Researcher: The target is the bacterial PTS sugar transporter subunit IIB.

Target sequence: MRKYKIIVACGTAIATSTHVALKVEELLQKRGKEVNIVQCRVQEIPSFLDGASVVISTTIVPFDLDIPVIDGIPFLTGVGIKEVINKIDDVLEKEADNSQKQ

Starting minibinder: SNELEREIRSAYYEFYGKDDIALEAALELWILLRIVEDMEKYGIKSKEVIEIYRSILREVKKLLKKLSEKIRRRLERLLNRIRRRFEKIINN

Predicted structure:
């Protein structure tokens, strides 16, 4: 079973990054996906990109990435959590499908 | 387009690669603004969201103390505009 690498990028407040990471892990696990969460600051994202499927960021990502960047604010405010988890799940499903067809 | 959002974004791009503490402060201001915007739009006043906001606010205050006076005053003006909106929400 594949374990997906997900980057969670927030500001310096580690508690908010951990809150987002725990919620993401819980909700994806309920959908049958195991994940490895890497928490970092936005400026550190390029250092962790290898093998990563998606970035979830609560703040500005000022550079282009080869993988999707998804807004993490819903995990802090509680509004739109289901929609953002669906978007993450769709990204992971499409990555798996494309890898098999190649 | 939000003038406050544009000023925070401008500060972020100015400090990127140049001043890590100021950059971090701008990123935290962005999060505070986004939280306040959702609170305004959806009428959120839950204890959980308020505590998340206050946790980030404490971190911003720590970062501001480490900055030069000029940069600190600039970012404090942005913070105060966010805080006035937050206080308006919780005080009606």
């Amino acid at each position: 079973m594949r374990k997906y690498k997900i980057i969670v990028a927030c500001g310096t407040a580690i508690a908010t990054s951990t809150h987002v990471a725990l919620k993401v892990e819980e909700l994806l696990q309920k959908r049958g996906k195991e994940v490895n969460i890497v928490q970092c600051r936005v400026q550190e994202i390029p250092s962790f990109l290898d093998g990563a499927s998606v970035v979830i960021s609560t703040t500005i990502v000022p550079f282009d990435l080869d993988i999707p960047v998804i807004d993490g604010i819903p995990f802090l405010t509680g509004v739109g959590i289901k929609e953002v988890i669906n978007k993450i799940d769709d990204v992971l499903e499409k990555e798996a499908d494309n890898s098999q067809k190649q | 387009s939000n003038e406050l959002e544009r000023e925070i974004r401008s500060a972020y791009y100015e400090f990127y690669g140049k001043d890590d503490i100021a950059l971090e402060a701008a990123l935290e201001l962005w999060i505070l603004l986004r939280i306040v915007e959702d609170m305004e739009k959806y009428g959120i006043k839950s204890k959980e969201v308020i505590e998340i906001y206050r946790s980030i606010l404490r971190e911003v205050k720590k970062l501001l103390k480490k900055l030069s006076e000029k940069i600190r005053r600039r970012l404090e003006r942005l913070l105060n505009r966010i805080r006035r909106r937050f206080e308006k929400i919780i005080n009606n």

Modeller: Every structure and binding effect here is inferred by computation, not measured.

Researcher: What does Val49Ser do? The binder's valine, in helix 3, rests against target Thr77.

Modeller: It is computed to be strongly unfavorable, so the starting design remains the baseline. Serine hydrogen-bonds to the Thr77 backbone, which apparently cannot make up for the lost nonpolar contact.

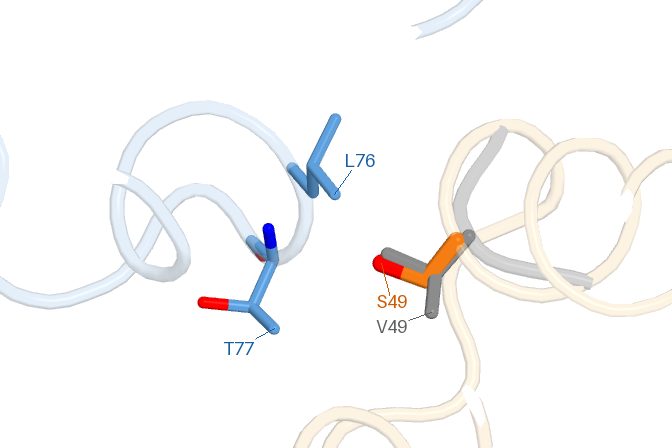
Val49Ser beside target Leu76 and Thr77, with the old side chain gray, the new one orange and target residues blue. The close-ups each come from a single predicted structure, whose polar contacts are dashed; the text follows the consensus of the predictions, so the two can differ.

Researcher: And Glu24Gln, in helix 2? The glutamate touches target Thr12 and forms a salt bridge with Arg41.

Modeller: This mutant is computed to be favorable and becomes the baseline. Glutamine still touches Thr12, while binder Asp20 takes over the salt bridge and hydrogen-bonds to target Gln43. The benefit may lie in that rearrangement more than in glutamine itself.

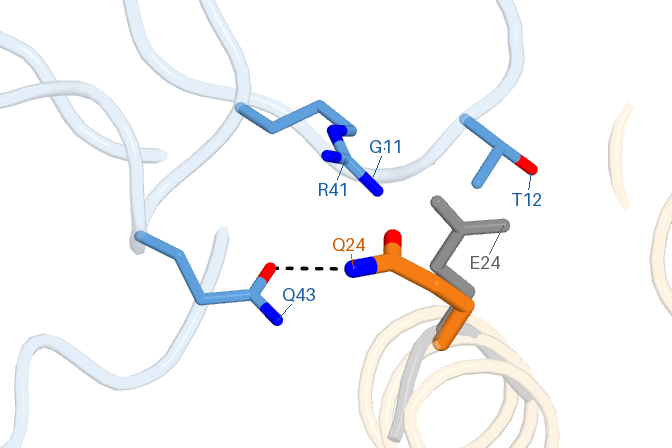
Glu24Gln near target Thr12, Arg41 and Gln43.

Researcher: Further along helix 2, Ile31Thr replaces a side chain lying against target Thr58 and Thr59.

Modeller: The computed effect is favorable, and the substitution is carried forward. Threonine hydrogen-bonds to the Thr58 backbone, probably satisfying a polar group while keeping a compact, branched shape. Binder Leu27 and Ile35 gain contacts with target Gly11 and Thr77 respectively, though binder Tyr12 and Tyr16 lose some packing.

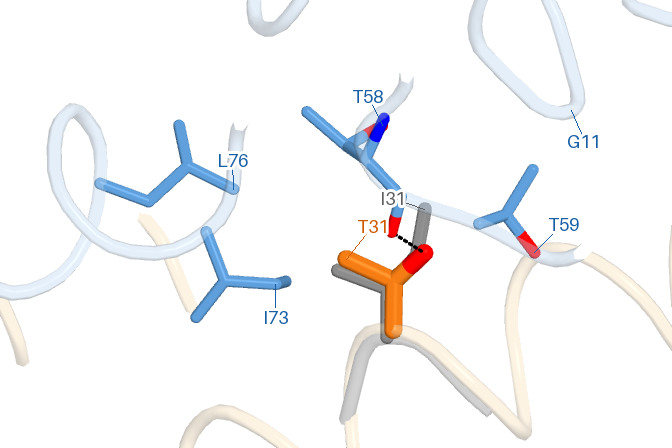
Ile31Thr near target Thr58 and Thr59.

Researcher: What about going back with Gln24Glu? The glutamine now touches target Thr12 and hydrogen-bonds to Gln43.

Modeller: That is computed to be neutral, and Gln24 stays. Glutamate regains its bridge to target Arg41 while binder Asp20 loses its bond to Gln43, plausibly an even trade. Glutamine's earlier advantage seems to depend on its surroundings.

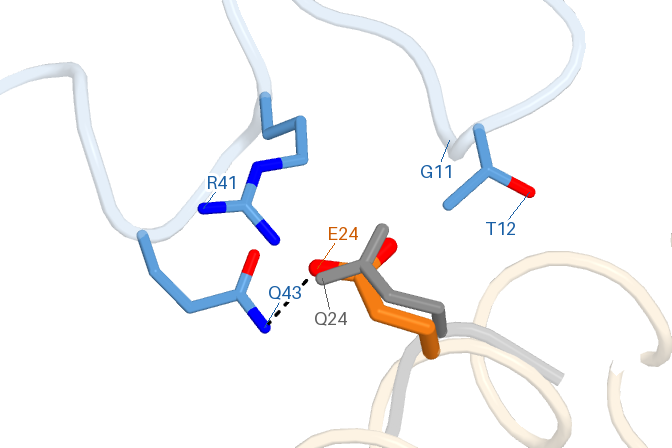
Gln24Glu beside target Thr12, Arg41 and Gln43.

Researcher: How does Thr31Tyr fare, where threonine bonds to the backbone of target Thr58?

Modeller: It is computed to be highly unfavorable. No reliable bound arrangement emerges, so its contacts are unknown. The ring may simply be too large for this site.

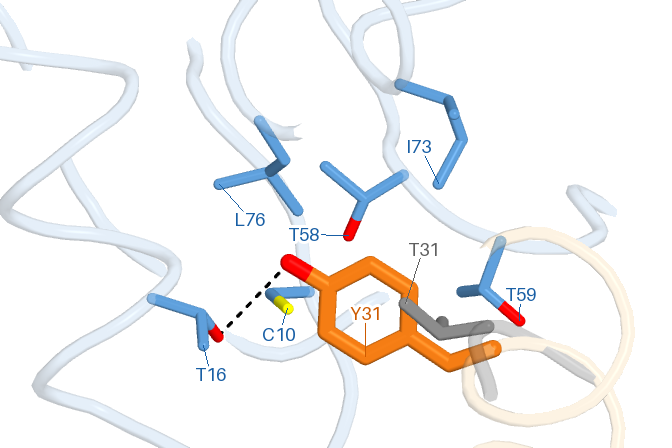
Thr31Tyr with target Thr58, Thr59, Ile73 and Leu76.

Researcher: And Thr31Asn, putting an amide at that same backbone contact?

Modeller: Here too the computed effect is strongly unfavorable. Asparagine hydrogen-bonds to target Thr58, but binder Leu27 loses its contact with target Gly11 and its backbone bond to Thr59. Threonine's shape probably matters as well as its polarity.

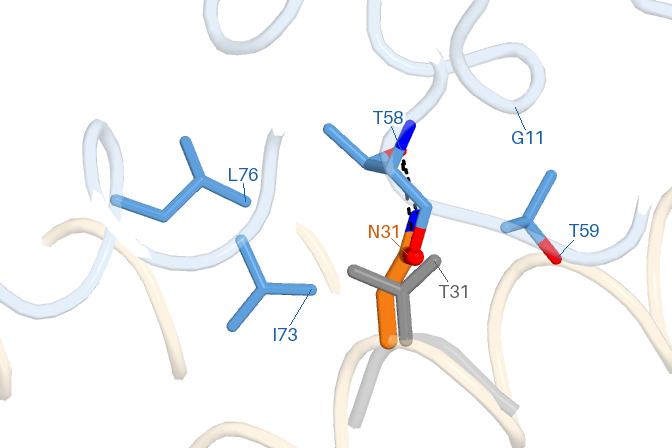
Thr31Asn with target Gly11, Thr58 and Thr59.

Researcher: Trp30Ala/Glu59Thr spans helices 2 and 3. The tryptophan covers target Thr59 and Ile60, while the glutamate has no lasting partner.

Modeller: The pair is computed to be unfavorable. Alanine retains only Ile60, the new threonine grazes target Thr12, and binder Asp38 loses its hydrogen bond to target Thr77. Removing the broad ring is a plausible cause, but neither substitution is isolated.

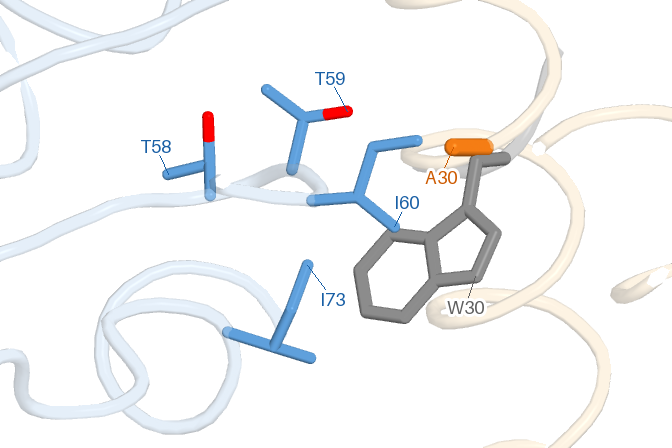
Trp30Ala beside target Thr59 and Ile60.

Researcher: What of Ile35Met, where helix 2 meets target Thr77?

Modeller: Computed to be neutral, it is not kept. Methionine reaches target Leu76 as well as Thr77, though its flexibility may offset the added contact.

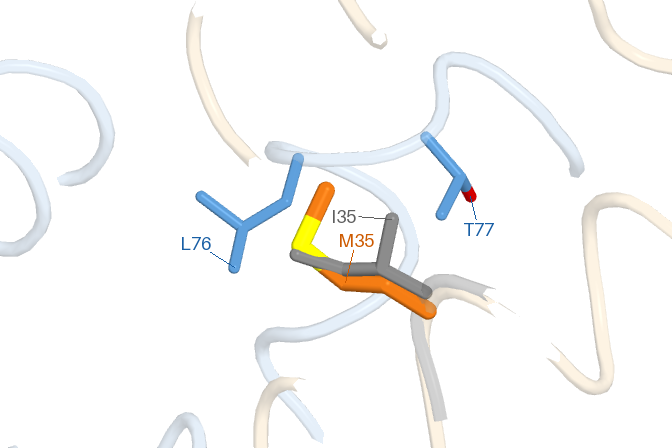
Ile35Met next to target Leu76 and Thr77.

Researcher: Glu48Leu changes a helix 3 residue that only brushes target His19.

Modeller: That substitution is computed to be unfavorable. Leucine also just skims His19, and binder Leu27 trades target Val42 for Ile60. These contacts offer no clear explanation.

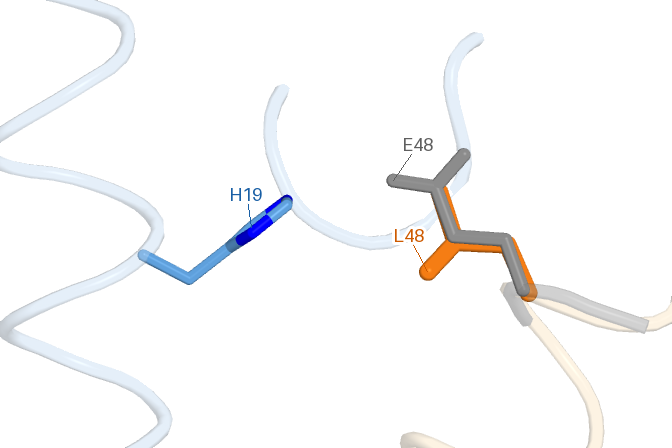
Glu48Leu near target His19.

Researcher: What happens with Tyr12Ile/Gln24Ser? The helix 1 tyrosine leans on target Pro62, and the glutamine meets Thr12 and Gln43.

Modeller: Together they are computed to be favorable, giving a new baseline. Isoleucine contacts target Ile60 and Pro62, while serine hydrogen-bonds to Arg41, Gln43 and the Gly11 backbone. Binder Tyr13 also reaches target Ile60, and binder Tyr16 meets Pro62 and Phe63. The broader nonpolar patch, the polar network or both could be responsible.

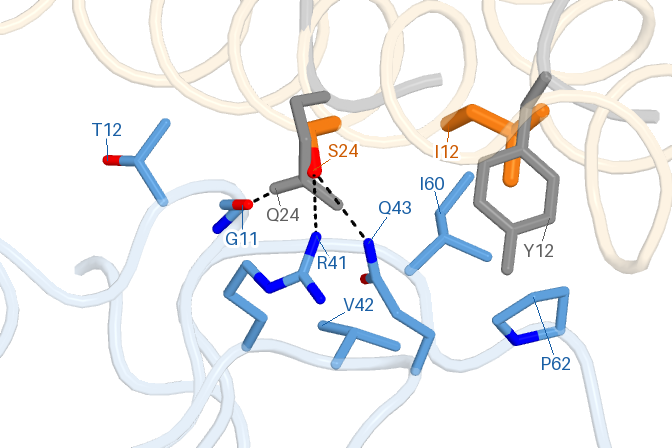
Tyr12Ile/Gln24Ser with target Gly11, Arg41, Gln43, Ile60 and Pro62.

Researcher: And Ile56Met, where helix 3 sits against target Thr16?

Modeller: The computed result is essentially unchanged, so isoleucine stays. Methionine makes the same contact, suggesting that either nonpolar side chain serves.

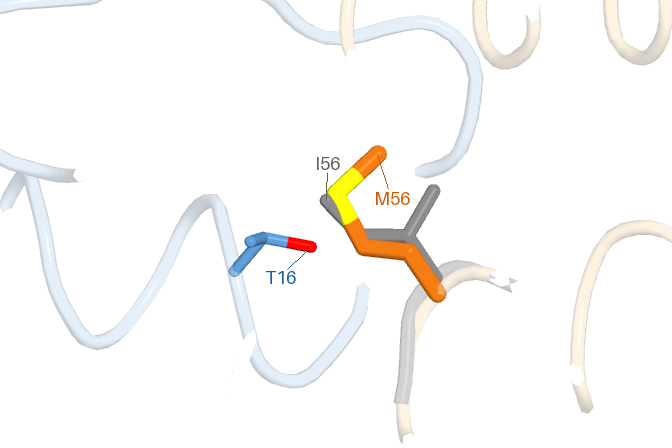
Ile56Met beside target Thr16.

Researcher: Glu48Asp shortens the side chain that grazes target His19.

Modeller: It is computed to be neutral and is left out. Aspartate has no persistent partner, so that glancing contact probably contributes little.

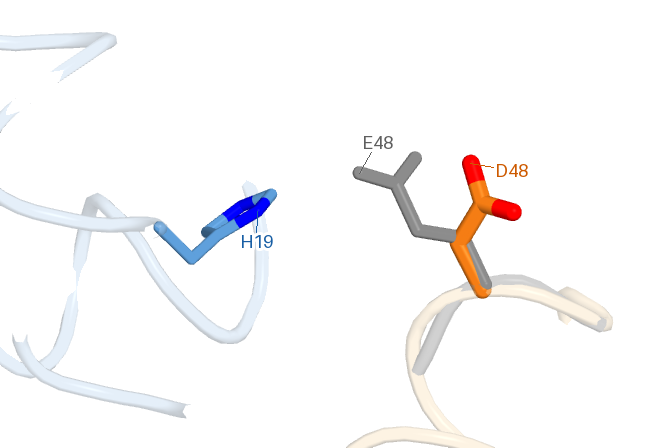
Glu48Asp near target His19.

Researcher: How about Ile35Val, at the contact with target Thr77?

Modeller: This mutant is computed to be on a par with the baseline, which stands. Valine still reaches Thr77, so isoleucine's extra carbon appears dispensable.

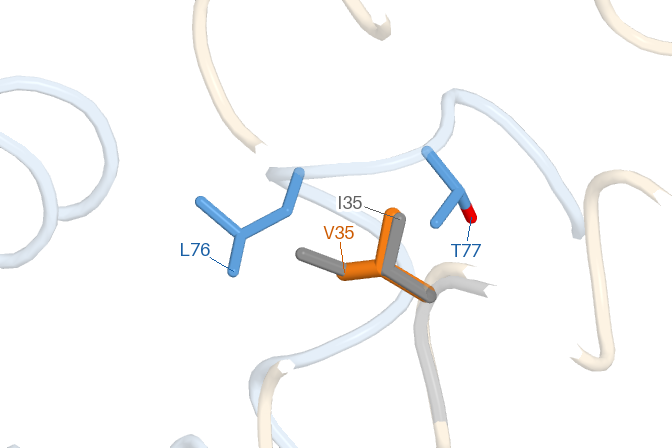
Ile35Val next to target Leu76 and Thr77.

Researcher: Consider Leu27Ala/Glu28Asp, in helix 2. Leucine touches target Gly11, Val42 and Thr59, with a backbone bond to Thr59. Glutamate lies against Gly11 and Thr12 and hydrogen-bonds to both.

Modeller: The combined effect is computed to be neutral, and neither is kept. Alanine holds only the Thr59 interactions. Aspartate still touches Gly11 and bonds to the backbone and side chain of Thr12, which may preserve what matters in this target loop.

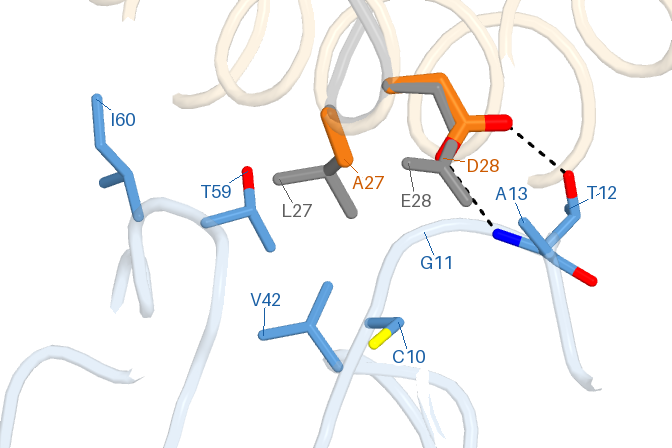
Leu27Ala/Glu28Asp with target Gly11, Thr12, Val42 and Thr59.

Researcher: And Tyr16Asn/Ser55Met? The tyrosine, in a binder loop, contacts target Pro62 and Phe63, while the helix 3 serine scarcely reaches Ala15.

Modeller: They are computed to make little difference, leaving the baseline as it is. Asparagine keeps Pro62 but loses Phe63, and methionine settles against Ala15. A loss and a gain may cancel, or both may be minor.

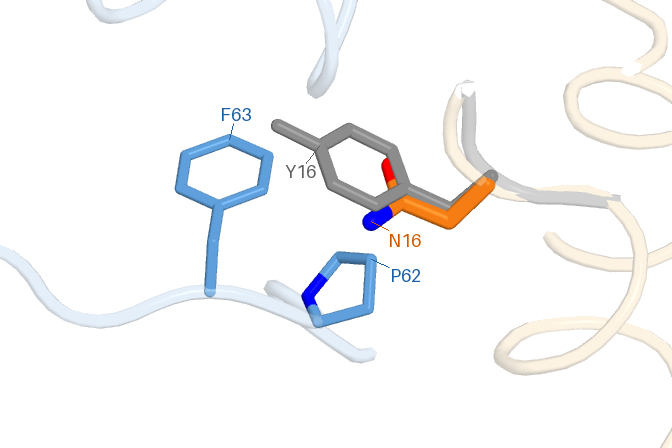
Tyr16Asn beside target Pro62 and Phe63.

Researcher: What does Leu27Ala do alone, trimming the side chain among target Gly11, Val42 and Thr59?

Modeller: It is computed to be neutral, and leucine remains. Alanine preserves the contact and backbone bond with Thr59, and binder Asp20 gains packing against target Gln43. Leucine's bulk seems unnecessary.

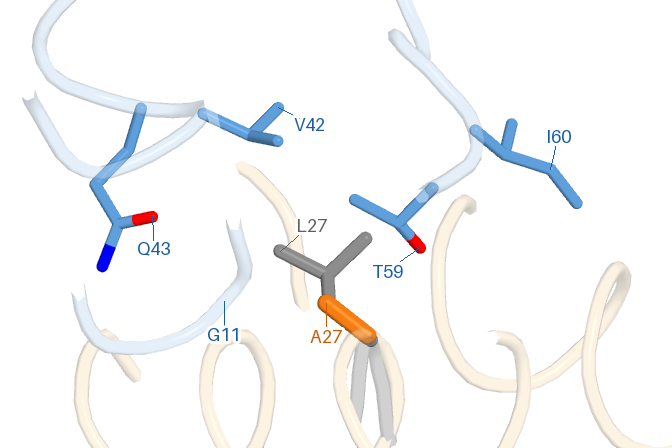
Leu27Ala with target Gly11, Val42 and Thr59.

Researcher: And Glu48Gln, removing the charge at the light contact with target His19?

Modeller: No appreciable change is computed, so glutamate stays. Glutamine likewise just brushes His19. With aspartate and glutamine tolerated, and leucine unfavorable on an earlier baseline, polarity may matter more here than charge.

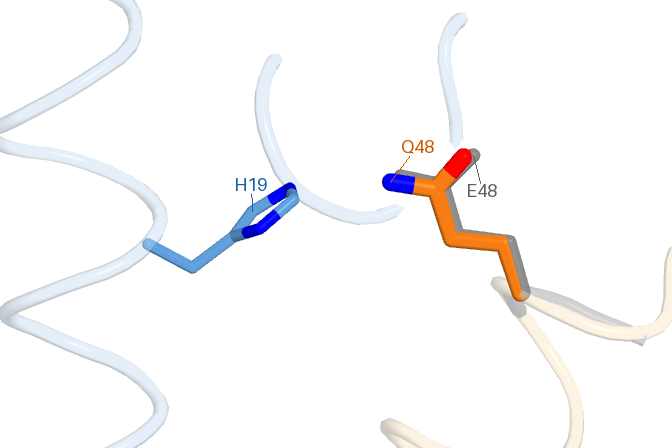
Glu48Gln near target His19.

Researcher: Which design ranks best overall?

Modeller: The one carrying Tyr12Ile/Glu24Ser/Ile31Thr relative to the start. It is computed to be far more favorable than the starting design, and its interface is predicted with confidence.

Its sequence: SNELEREIRSAIYEFYGKDDIALSAALELWTLLRIVEDMEKYGIKSKEVIEIYRSILREVKKLLKKLSEKIRRRLERLLNRIRRRFEKIINN

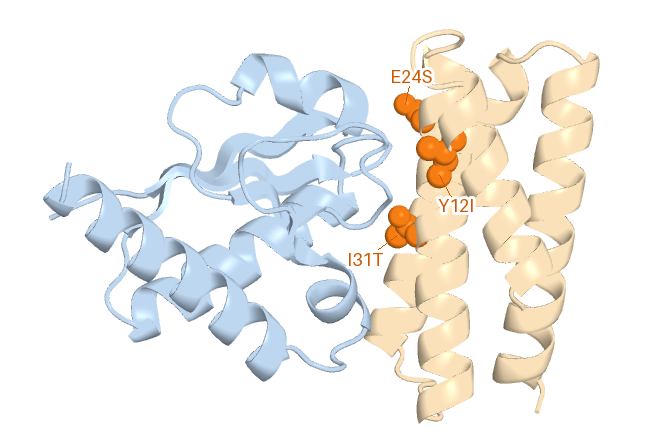
The final complex, with the target pale blue, the binder pale orange and the side chains of Tyr12Ile/Glu24Ser/Ile31Thr as orange spheres.

Researcher: So what does this target want from a binder?

Modeller: The predictions favor a polar center flanked by nonpolar packing. In helix 2, the clearest preference is threonine at 31, bonding to the backbone of target Thr58. Binder Asp20 and Ser24 engage target Arg41 and Gln43, and an acidic residue at 28 meets the Gly11 and Thr12 loop.

On one flank, binder Ile12, Tyr13, Tyr16 and Trp30 cover the target loop around Ile60 and Pro62, although Ile12 and Ser24 are supported only as a pair. On the other, binder Val49 supplies nonpolar contact with target Thr77. Binder Arg34 pairs with target Asp71, and binder Asp38 bonds to Thr77, but no mutant tests either position.

Binder positions 27, 35 and 56 tolerate the nonpolar alternatives tried. The predictions argue against serine at 49, tyrosine or asparagine at 31, leucine at 48, and the Trp30Ala/Glu59Thr combination. They favor a new hydrogen bond where the surrounding packing can accommodate it.